Tuning an antibody Fv against a PRC-barrel protein

The starting design was an antibody Fv modelled against a PRC-barrel domain-containing protein, where it sat across a patch of loops and a short helix. All structures were generated by computer, and the effects on binding were predicted from those interfaces rather than measured.

Target: MPVTFGREIINREVHDVADDRLGIVTDFTIDIDSGQITNILVMIESDINPQLLPWPTVNGLLSVPVEEIDSVGKVIKLSE

Starting design: VH: QITLKESGPTLVKPTQTLTLTCTFSGFSISTGLHIYSWIRQPPGKALEWLASIRTNDEKFYNPSLKSRLTVTKDTSKNQVVLTMTNMDPVDTATYYCARVDIRNIMYWGQGTLVTVSS VL: DIQMTQSPSSLSTSVGDRVTITCRASQDIEKYVAWYQQKPGKAPKLLIYDATKLHSGVASRFSGSGSGTDFTFTISSLQPEDVATYFCQQLHSTLFTFGQGTKLEIK

The two are predicted to dock like this:
Amino acid sequence: MPVTFGREIINREVHDVADDRLGIVTDFTIDIDSGQITNILVMIESDINPQLLPWPTVNGLLSVPVEEIDSVGKVIKLSE
Amino acid sequence: QITLKESGPTLVKPTQTLTLTCTFSGFSISTGLHIYSWIRQPPGKALEWLASIRTNDEKFYNPSLKSRLTVTKDTSKNQVVLTMTNMDPVDTATYYCARVDIRNIMYWGQGTLVTVSS
Amino acid sequence: DIQMTQSPSSLSTSVGDRVTITCRASQDIEKYVAWYQQKPGKAPKLLIYDATKLHSGVASRFSGSGSGTDFTFTISSLQPEDVATYFCQQLHSTLFTFGQGTKLEIK
């Protein structure tokens, strides 16, 4: 199971399935009982309205469940 | 080139159910973070949003018309479908389908006039 | 539900004049306003999105400004081909709403 450091995913670009850039990873949330990362927090592009996206915002950041991630490479690619 | 084309009946009798289909070309409705919408415009009057459906199948309805509306999609045919029950002459309008991309740009079909009369 | 109140409802002016149309939103919608031109029998044509951004292929005499609740659409020098109905739309929420329209004529 490949792993990386949490700091390596900060500032990584997030792209949707069509390869449109949504923003960059600013933070992530961890379930303190299990230690699992639950969501990535994305600072979205200024020309995207987060209220038209299917995920809520937390403190101005788009909160994307990690289940939506298709791959973690040079960019984080979402399955949607 | 992305195109949207509305199809369905142009004449409907009062109380009947209207079914309209929007067929997309040059673009797959199964991809992206897009919203597909139906909007109508009575002759000489303002535009009125009816319903929307996301790529992920989440649906939204105009609260004043919600009991009469159903929006669905058929990704195998690349189509979005609107059903509106209990049609009345006041529902006579041009019906448009549209797509909203993640950059807040709405792309419109050409519209189809639906006349409701006995 | 976000209401868009547009004024004026109609406007008659001369070729070369500056045209100003306003929309007021019932709540803060940030920058998420589009402006459309619609000619009889045609689908709306997008002119301005995100309150200020000119859509591809749209003439530079068209512009938009504003944020929050008050938005303005301007034609800097009216041309004969600009006779149409113009309206705003909010795209702040998924329950889209439209202004009632402004019918623009040349006197």

Binder residues are marked HC (heavy chain) or LC (light chain), and unmarked residues belong to the target. Numbering is sequential along each chain.

HC Leu33 lay against target residues Asp16, Leu22, Leu53, Pro54, Trp55 and Glu80, while HC Arg54 hydrogen-bonded to the backbone of Leu52 and Leu53. In CDR-H3, HC Ile102 touched Asp20, and HC Arg103 formed a salt bridge with Asp47. HC Ile35, LC Thr94 and LC Phe96 gathered around Leu52, and other light-chain residues met Ser46, Asn49 and Gln51. Each mutant was built on, and compared with, the best design so far, called the template.

1. HC Leu33Pro/LC His92Tyr was predicted to impair binding. Proline still touched Asp16, Leu53 and Pro54, but it lost the leucine's reach to Leu22, Trp55 and Glu80. The tyrosine reproduced the histidine's contacts with Asn49 and Gln51. Lost heavy-chain packing seemed the likelier cause, although the two replacements were made together.

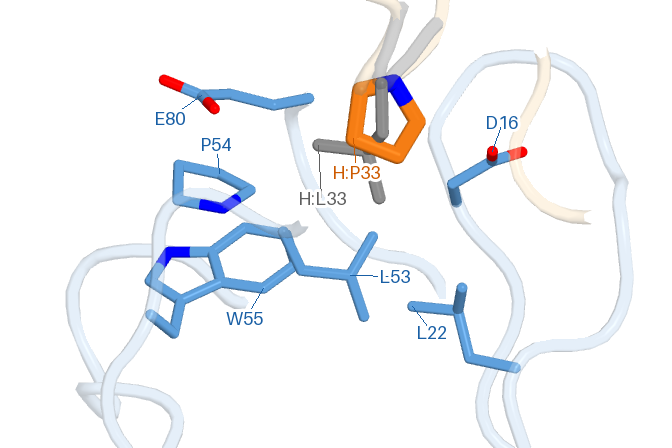
HC Leu33Pro, with the old side chain in gray, the new one in orange, and target residues including Leu22, Pro54 and Trp55 in blue. Only one of the repeated predictions is pictured each time, with dashes for its possible hydrogen bonds; the discussion ignores those that don't recur across predictions.

2. HC Thr31Ile was predicted to be neutral. Threonine had only grazed Val17, and the more hydrophobic isoleucine settled against it. That extra contact made no clear difference, so the starting design remained the template.

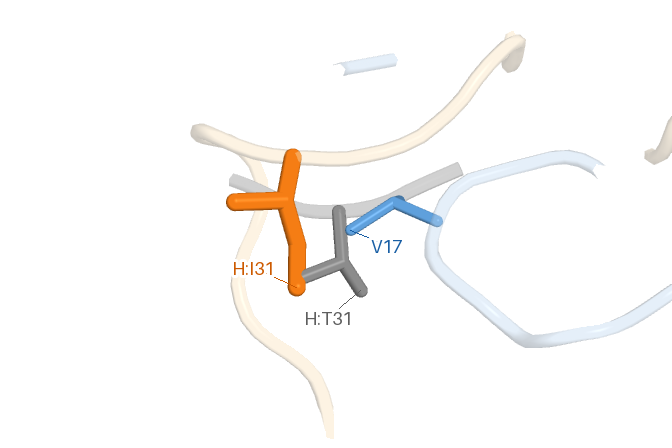
HC Thr31Ile beside target Val17.

3. With LC Phe96Arg, computed binding went down. The aromatic ring had rested on Leu52, which arginine hardly reached, and a charged group was probably a poor partner for that nonpolar side chain. HC Leu33 also lost touch with Asp16, and HC Ile102 with Asp20.

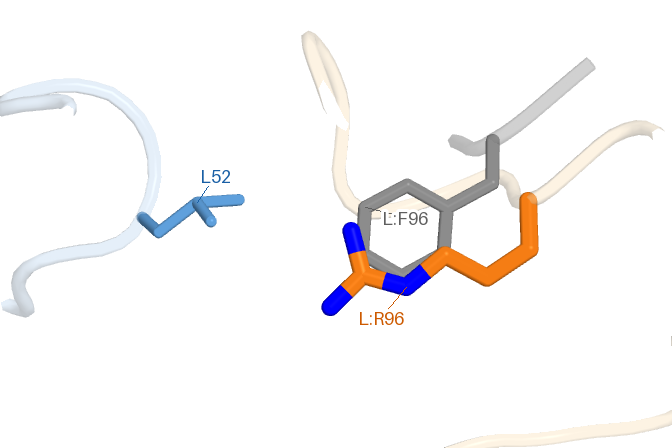
LC Phe96Arg beside target Leu52.

4. HC Ile102Lys was predicted to improve binding. Isoleucine had merely leaned on Asp20, whereas lysine formed salt bridges with both Asp16 and Asp20, lay along Leu22, Ile48 and Leu53, and shared a backbone hydrogen bond with Asn49. Its hydrocarbon stem and positive tip appeared to suit this mix of nonpolar and acidic residues. Nearby, HC Arg103 traded a hydrogen bond to the Arg21 backbone for a salt bridge with Asp20, and HC Asn104 engaged Asn49. LC His92 lost its bond to Asn49, and LC Thr94 its contact with Leu52. This mutant became the template.

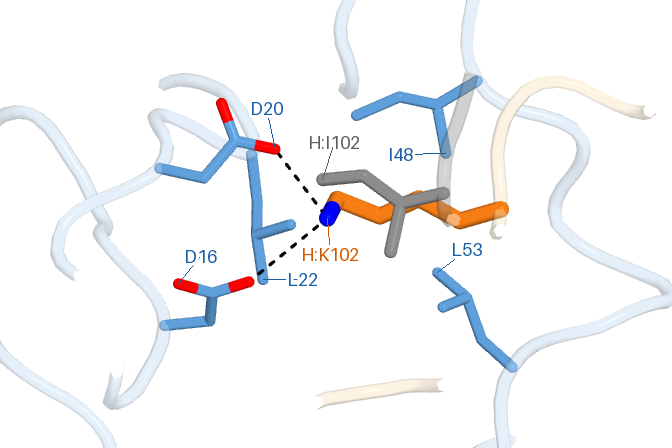
HC Ile102Lys among target Asp16, Asp20, Leu22, Ile48 and Leu53.

5. HC Lys102Val was predicted to be deleterious. Short, uncharged valine formed neither salt bridge and only brushed the target, while HC Arg103 and HC Asn104 gave up their newly gained contacts. Together with the original isoleucine, this suggested that hydrophobic character could not stand in for length and charge here.

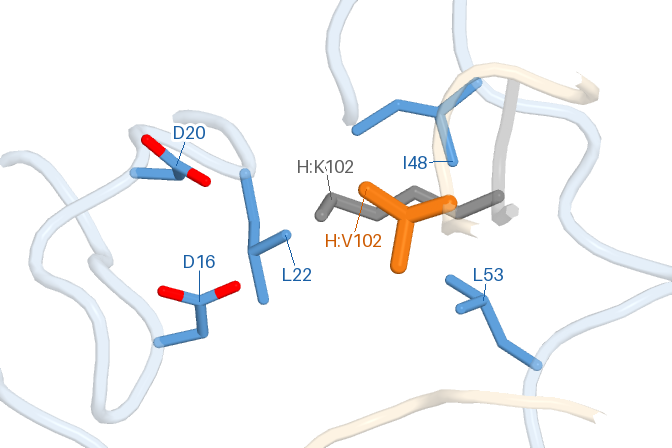
HC Lys102Val among target Asp16, Asp20, Leu22, Ile48 and Leu53.

6. For HC Arg103Gln, computed binding went down. Arginine had paired with Asp20 and Asp47 and packed against Asp47 and Ile48, but glutamine kept only the packing on Asp47. HC Lys102 also slipped off Leu53. Either the missing charge or the reduced packing could have been responsible, and contacts regained by HC Arg54 and LC Thr94 evidently did not compensate.

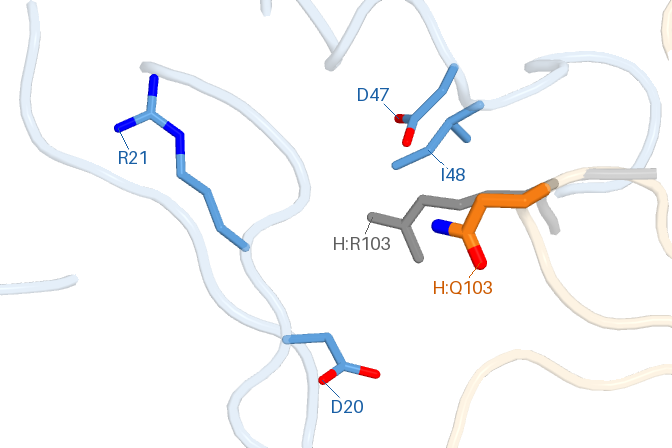
HC Arg103Gln with target Asp20, Arg21, Asp47 and Ile48.

7. HC Arg54Tyr/HC Asn56Met was predicted to impair binding severely. Tyrosine kept the hydrogen bond to the Leu52 backbone but lost the one to Leu53. Packing actually increased, with the ring covering Leu52, Leu53 and Pro54, and methionine meeting Pro54, Trp55 and Glu80 where asparagine had made little contact. The added surface may have been a poor exchange for arginine's polar interactions, though this pair did not isolate either replacement.

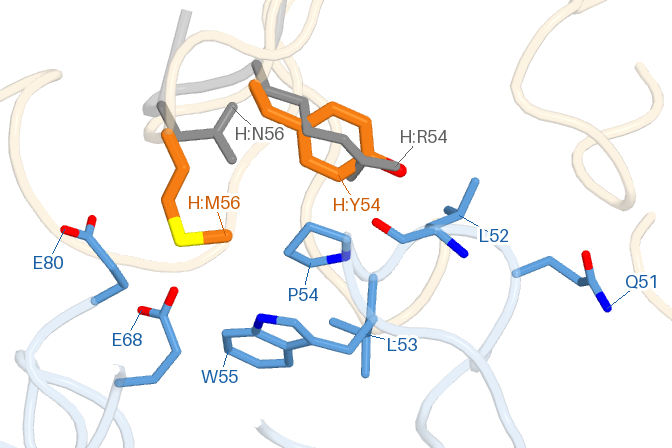
HC Arg54Tyr/HC Asn56Met with target residues including Leu52, Leu53, Pro54, Trp55 and Glu80.

8. With HC Arg54Tyr/HC Arg103Tyr, computed binding went down sharply. This time HC Tyr54 bonded to the backbone of both Leu52 and Leu53. HC Tyr103 stayed against Asp47 and Ile48 without the arginine's salt bridges, and HC Lys102 lost contact with Leu53. Removing two positive charges opposite an acidic target may have been costly, but the share of each was unclear.

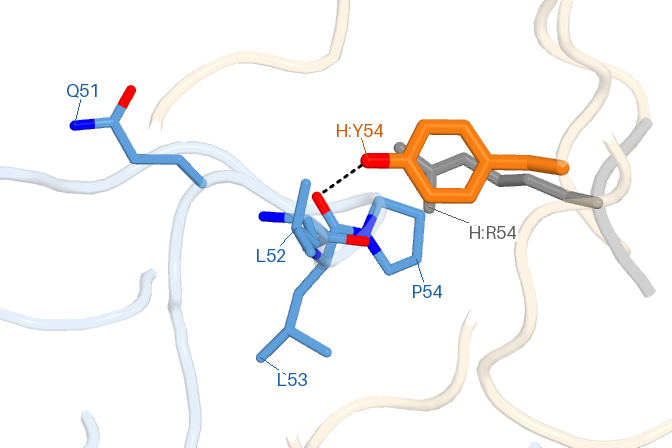
HC Arg54Tyr with target Gln51, Leu52, Leu53 and Pro54.

9. HC Arg54Leu was predicted to be strongly deleterious. Leucine, whose side chain cannot donate hydrogen bonds, made no lasting contact where arginine had held the backbone and touched Pro54. The loss spread to CDR-H3, where HC Lys102 left Leu53, HC Arg103 lost its bridge to Asp20, and HC Asn104 its bond to Asn49. This single replacement pointed to HC Arg54 as an anchor, plausibly because its charged hydrogen-bond donors suited exposed backbone carbonyls.

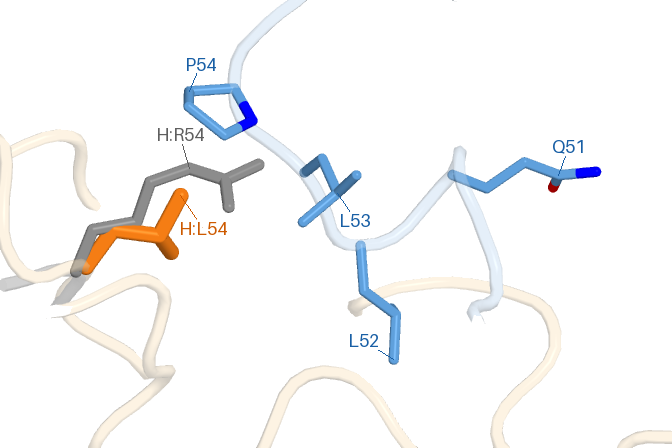
HC Arg54Leu with target Gln51, Leu52, Leu53 and Pro54.

10. With HC Thr31Ile/HC Asn104Ser, computed binding went up. Isoleucine again made firmer contact with Val17, and serine kept the hydrogen bond to Asn49 while shedding the asparagine's packing there. Since the isoleucine had been neutral on an earlier template, the smaller polar residue may have helped, but it was never tested alone. Both replacements were carried forward.

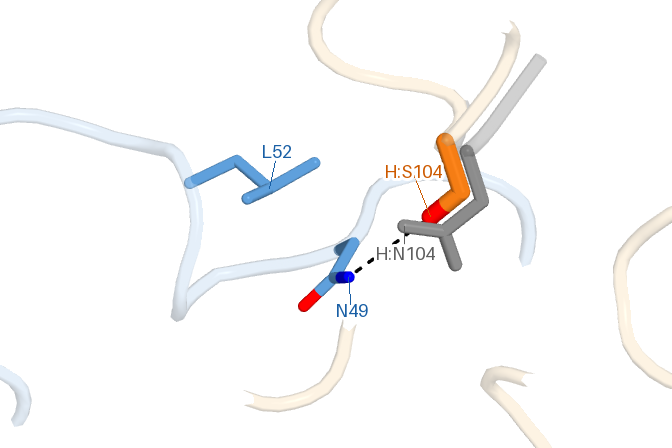
HC Asn104Ser with target Asn49 and Leu52.

11. HC Asn56Ser left computed binding about the same. Asparagine had skimmed Pro54 and Glu80, and serine skimmed only Glu80, consistent with a position at the rim of the interface. HC Ile31 also lost its packing on Val17. The template was kept.

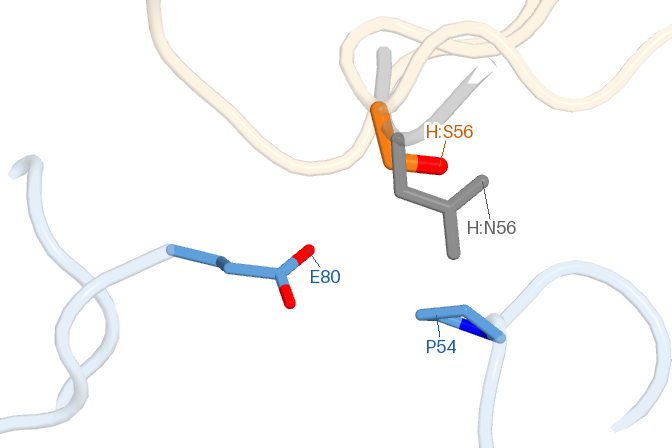
HC Asn56Ser near target Pro54 and Glu80.

12. LC Leu91Asp was predicted to be neutral. This position bonded to Asn49 through its own backbone, which either residue could supply. Elsewhere, HC Val100 gained contact with Leu52, and LC Tyr49 and LC Asp50 with Asp47, while HC Ser104 lost its bond to Asn49. These shifts may have cancelled out, and the replacement was not adopted.

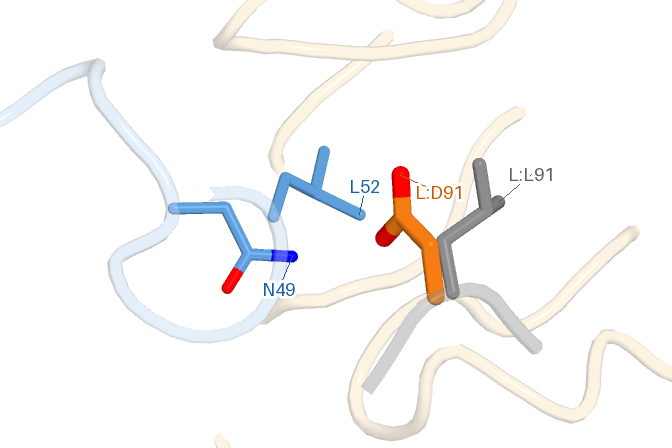
LC Leu91Asp near target Asn49 and Leu52.

13. HC Leu33Trp/HC Lys102Met was predicted to impair binding. Tryptophan picked up Asp16 and Leu78 but let go of Pro54 and Glu80. Methionine retained the backbone bond with Asn49 and the packing on Ile48 and Leu53, yet lost Leu22 and both salt bridges. The missing charge fitted the earlier valine result, although the bulky tryptophan could also have contributed.

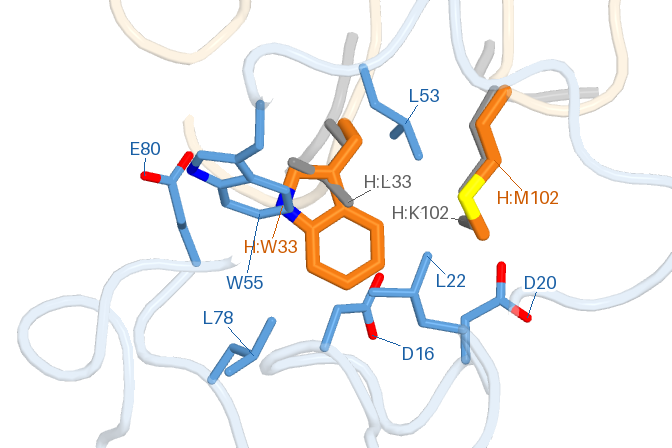
HC Leu33Trp/HC Lys102Met with target residues including Asp16, Asp20, Leu22, Trp55 and Leu78.

14. HC His34Tyr/HC Arg103Tyr was predicted to be beneficial. Neither residue at HC position 34 made a stable contact with the target. HC Tyr103 preserved the packing on Asp47 and Ile48 but gave up the bridges to Asp20 and Asp47, and HC Lys102 lost Leu53. The contacts did not explain the gain, though the result showed that a positive charge at HC position 103 was dispensable in this pairing. Both tyrosines entered the template.

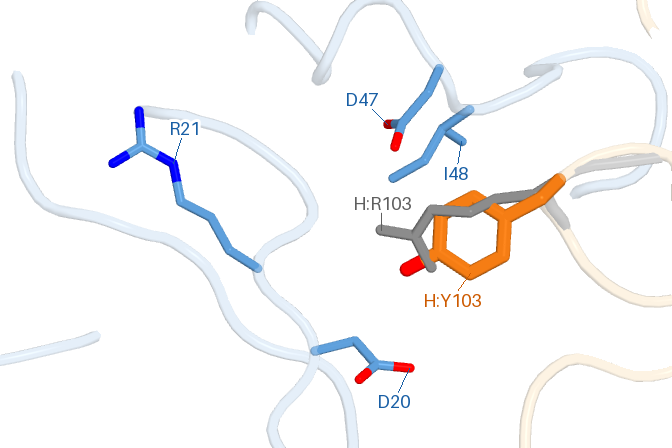
HC Arg103Tyr with target Asp20, Arg21, Asp47 and Ile48.

15. For HC Leu33Lys/LC Leu91Phe, computed binding went down. Lysine stayed on Leu53, Pro54 and Trp55 and bonded to the Glu80 backbone, but it no longer touched Asp16 or Leu22. Phenylalanine maintained the backbone bond to Asn49, and HC Lys102 regained Leu53. A poorer fit in the largely nonpolar patch around HC position 33 was a plausible cause, though not an isolated one.

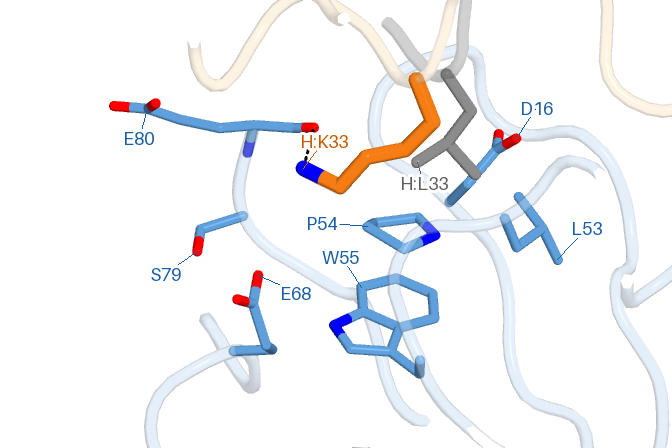
HC Leu33Lys with target residues including Asp16, Leu53, Pro54, Trp55 and Glu80.

16. HC Asp101Arg/HC Ser104Tyr was predicted to impair binding greatly. The aspartate had only grazed Leu52, and the new arginine rested on Asp20, while HC Lys102 lost its own packing there. Tyrosine dropped the serine's hydrogen bond to Asn49 and found no steady partner. Two larger side chains may have disturbed the arrangement of CDR-H3, despite the added positive charge.

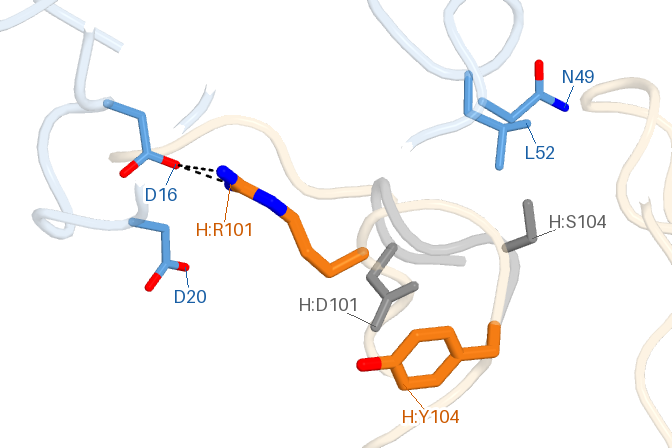
HC Asp101Arg/HC Ser104Tyr with target Asp16, Asp20, Asn49 and Leu52.

17. HC Ile31Thr/LC His92Tyr made no clear difference to computed binding. In this template the isoleucine had no lasting contact, and the restored threonine only brushed Val17. Tyrosine sat more firmly on Gln51 than histidine had. Both positions appeared tolerant of these exchanges, and the template was kept.

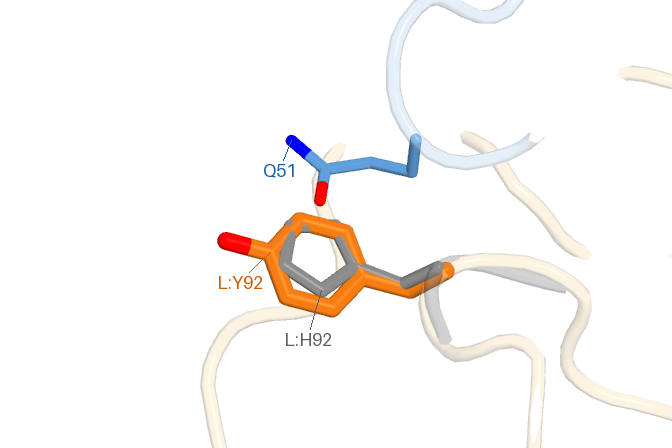
LC His92Tyr beside target Gln51.

The best design was mutant 14, which carried HC Thr31Ile/HC His34Tyr/HC Ile102Lys/HC Arg103Tyr/HC Asn104Ser and an unchanged light chain. Its predicted binding was far better than that of the starting design, and its interface was modelled with confidence.

Final design: VH: QITLKESGPTLVKPTQTLTLTCTFSGFSISIGLYIYSWIRQPPGKALEWLASIRTNDEKFYNPSLKSRLTVTKDTSKNQVVLTMTNMDPVDTATYYCARVDKYSIMYWGQGTLVTVSS VL: DIQMTQSPSSLSTSVGDRVTITCRASQDIEKYVAWYQQKPGKAPKLLIYDATKLHSGVASRFSGSGSGTDFTFTISSLQPEDVATYFCQQLHSTLFTFGQGTKLEIK

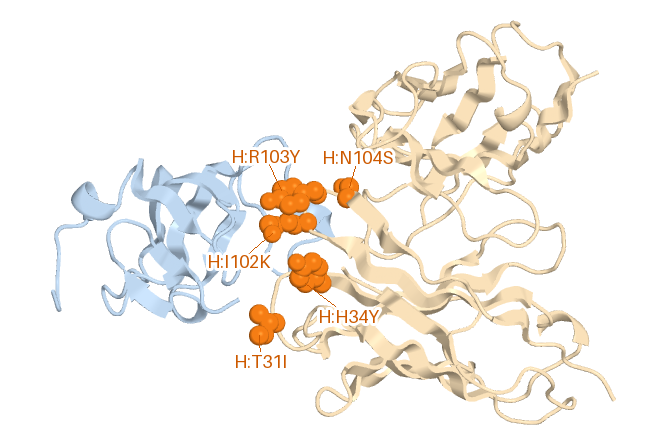
The final complex, with the target in pale blue, the binder in pale orange, and the side chains that differ from the start as orange spheres.

The predictions favored two long, positively charged side chains with different jobs. HC Arg54 held the target backbone at Leu52 and Leu53, while HC Lys102 reached past Leu22 and Ile48 to pair with Asp16 and Asp20. Around them, the preferred designs kept nonpolar contacts, with LC Phe96 on Leu52 and HC Leu33 on the patch formed by Leu22, Leu53, Pro54 and Trp55. They also kept hydrogen bonds to Asn49, from the backbone of LC position 91 and from a small polar residue at HC position 104. At HC position 103, arginine and tyrosine both covered Asp47 and Ile48, although tyrosine was favored only alongside HC Tyr34.

The predictions argued most strongly against giving up HC Arg54, and against enlarging HC positions 101 and 104 together. They also disfavored an uncharged residue at HC position 102, glutamine at HC position 103 and arginine at LC position 96, as well as every pair that replaced HC Leu33. For this target, predicted binding was best served by positive charge placed precisely at the acidic pair and the exposed backbone, with the surrounding nonpolar packing left intact.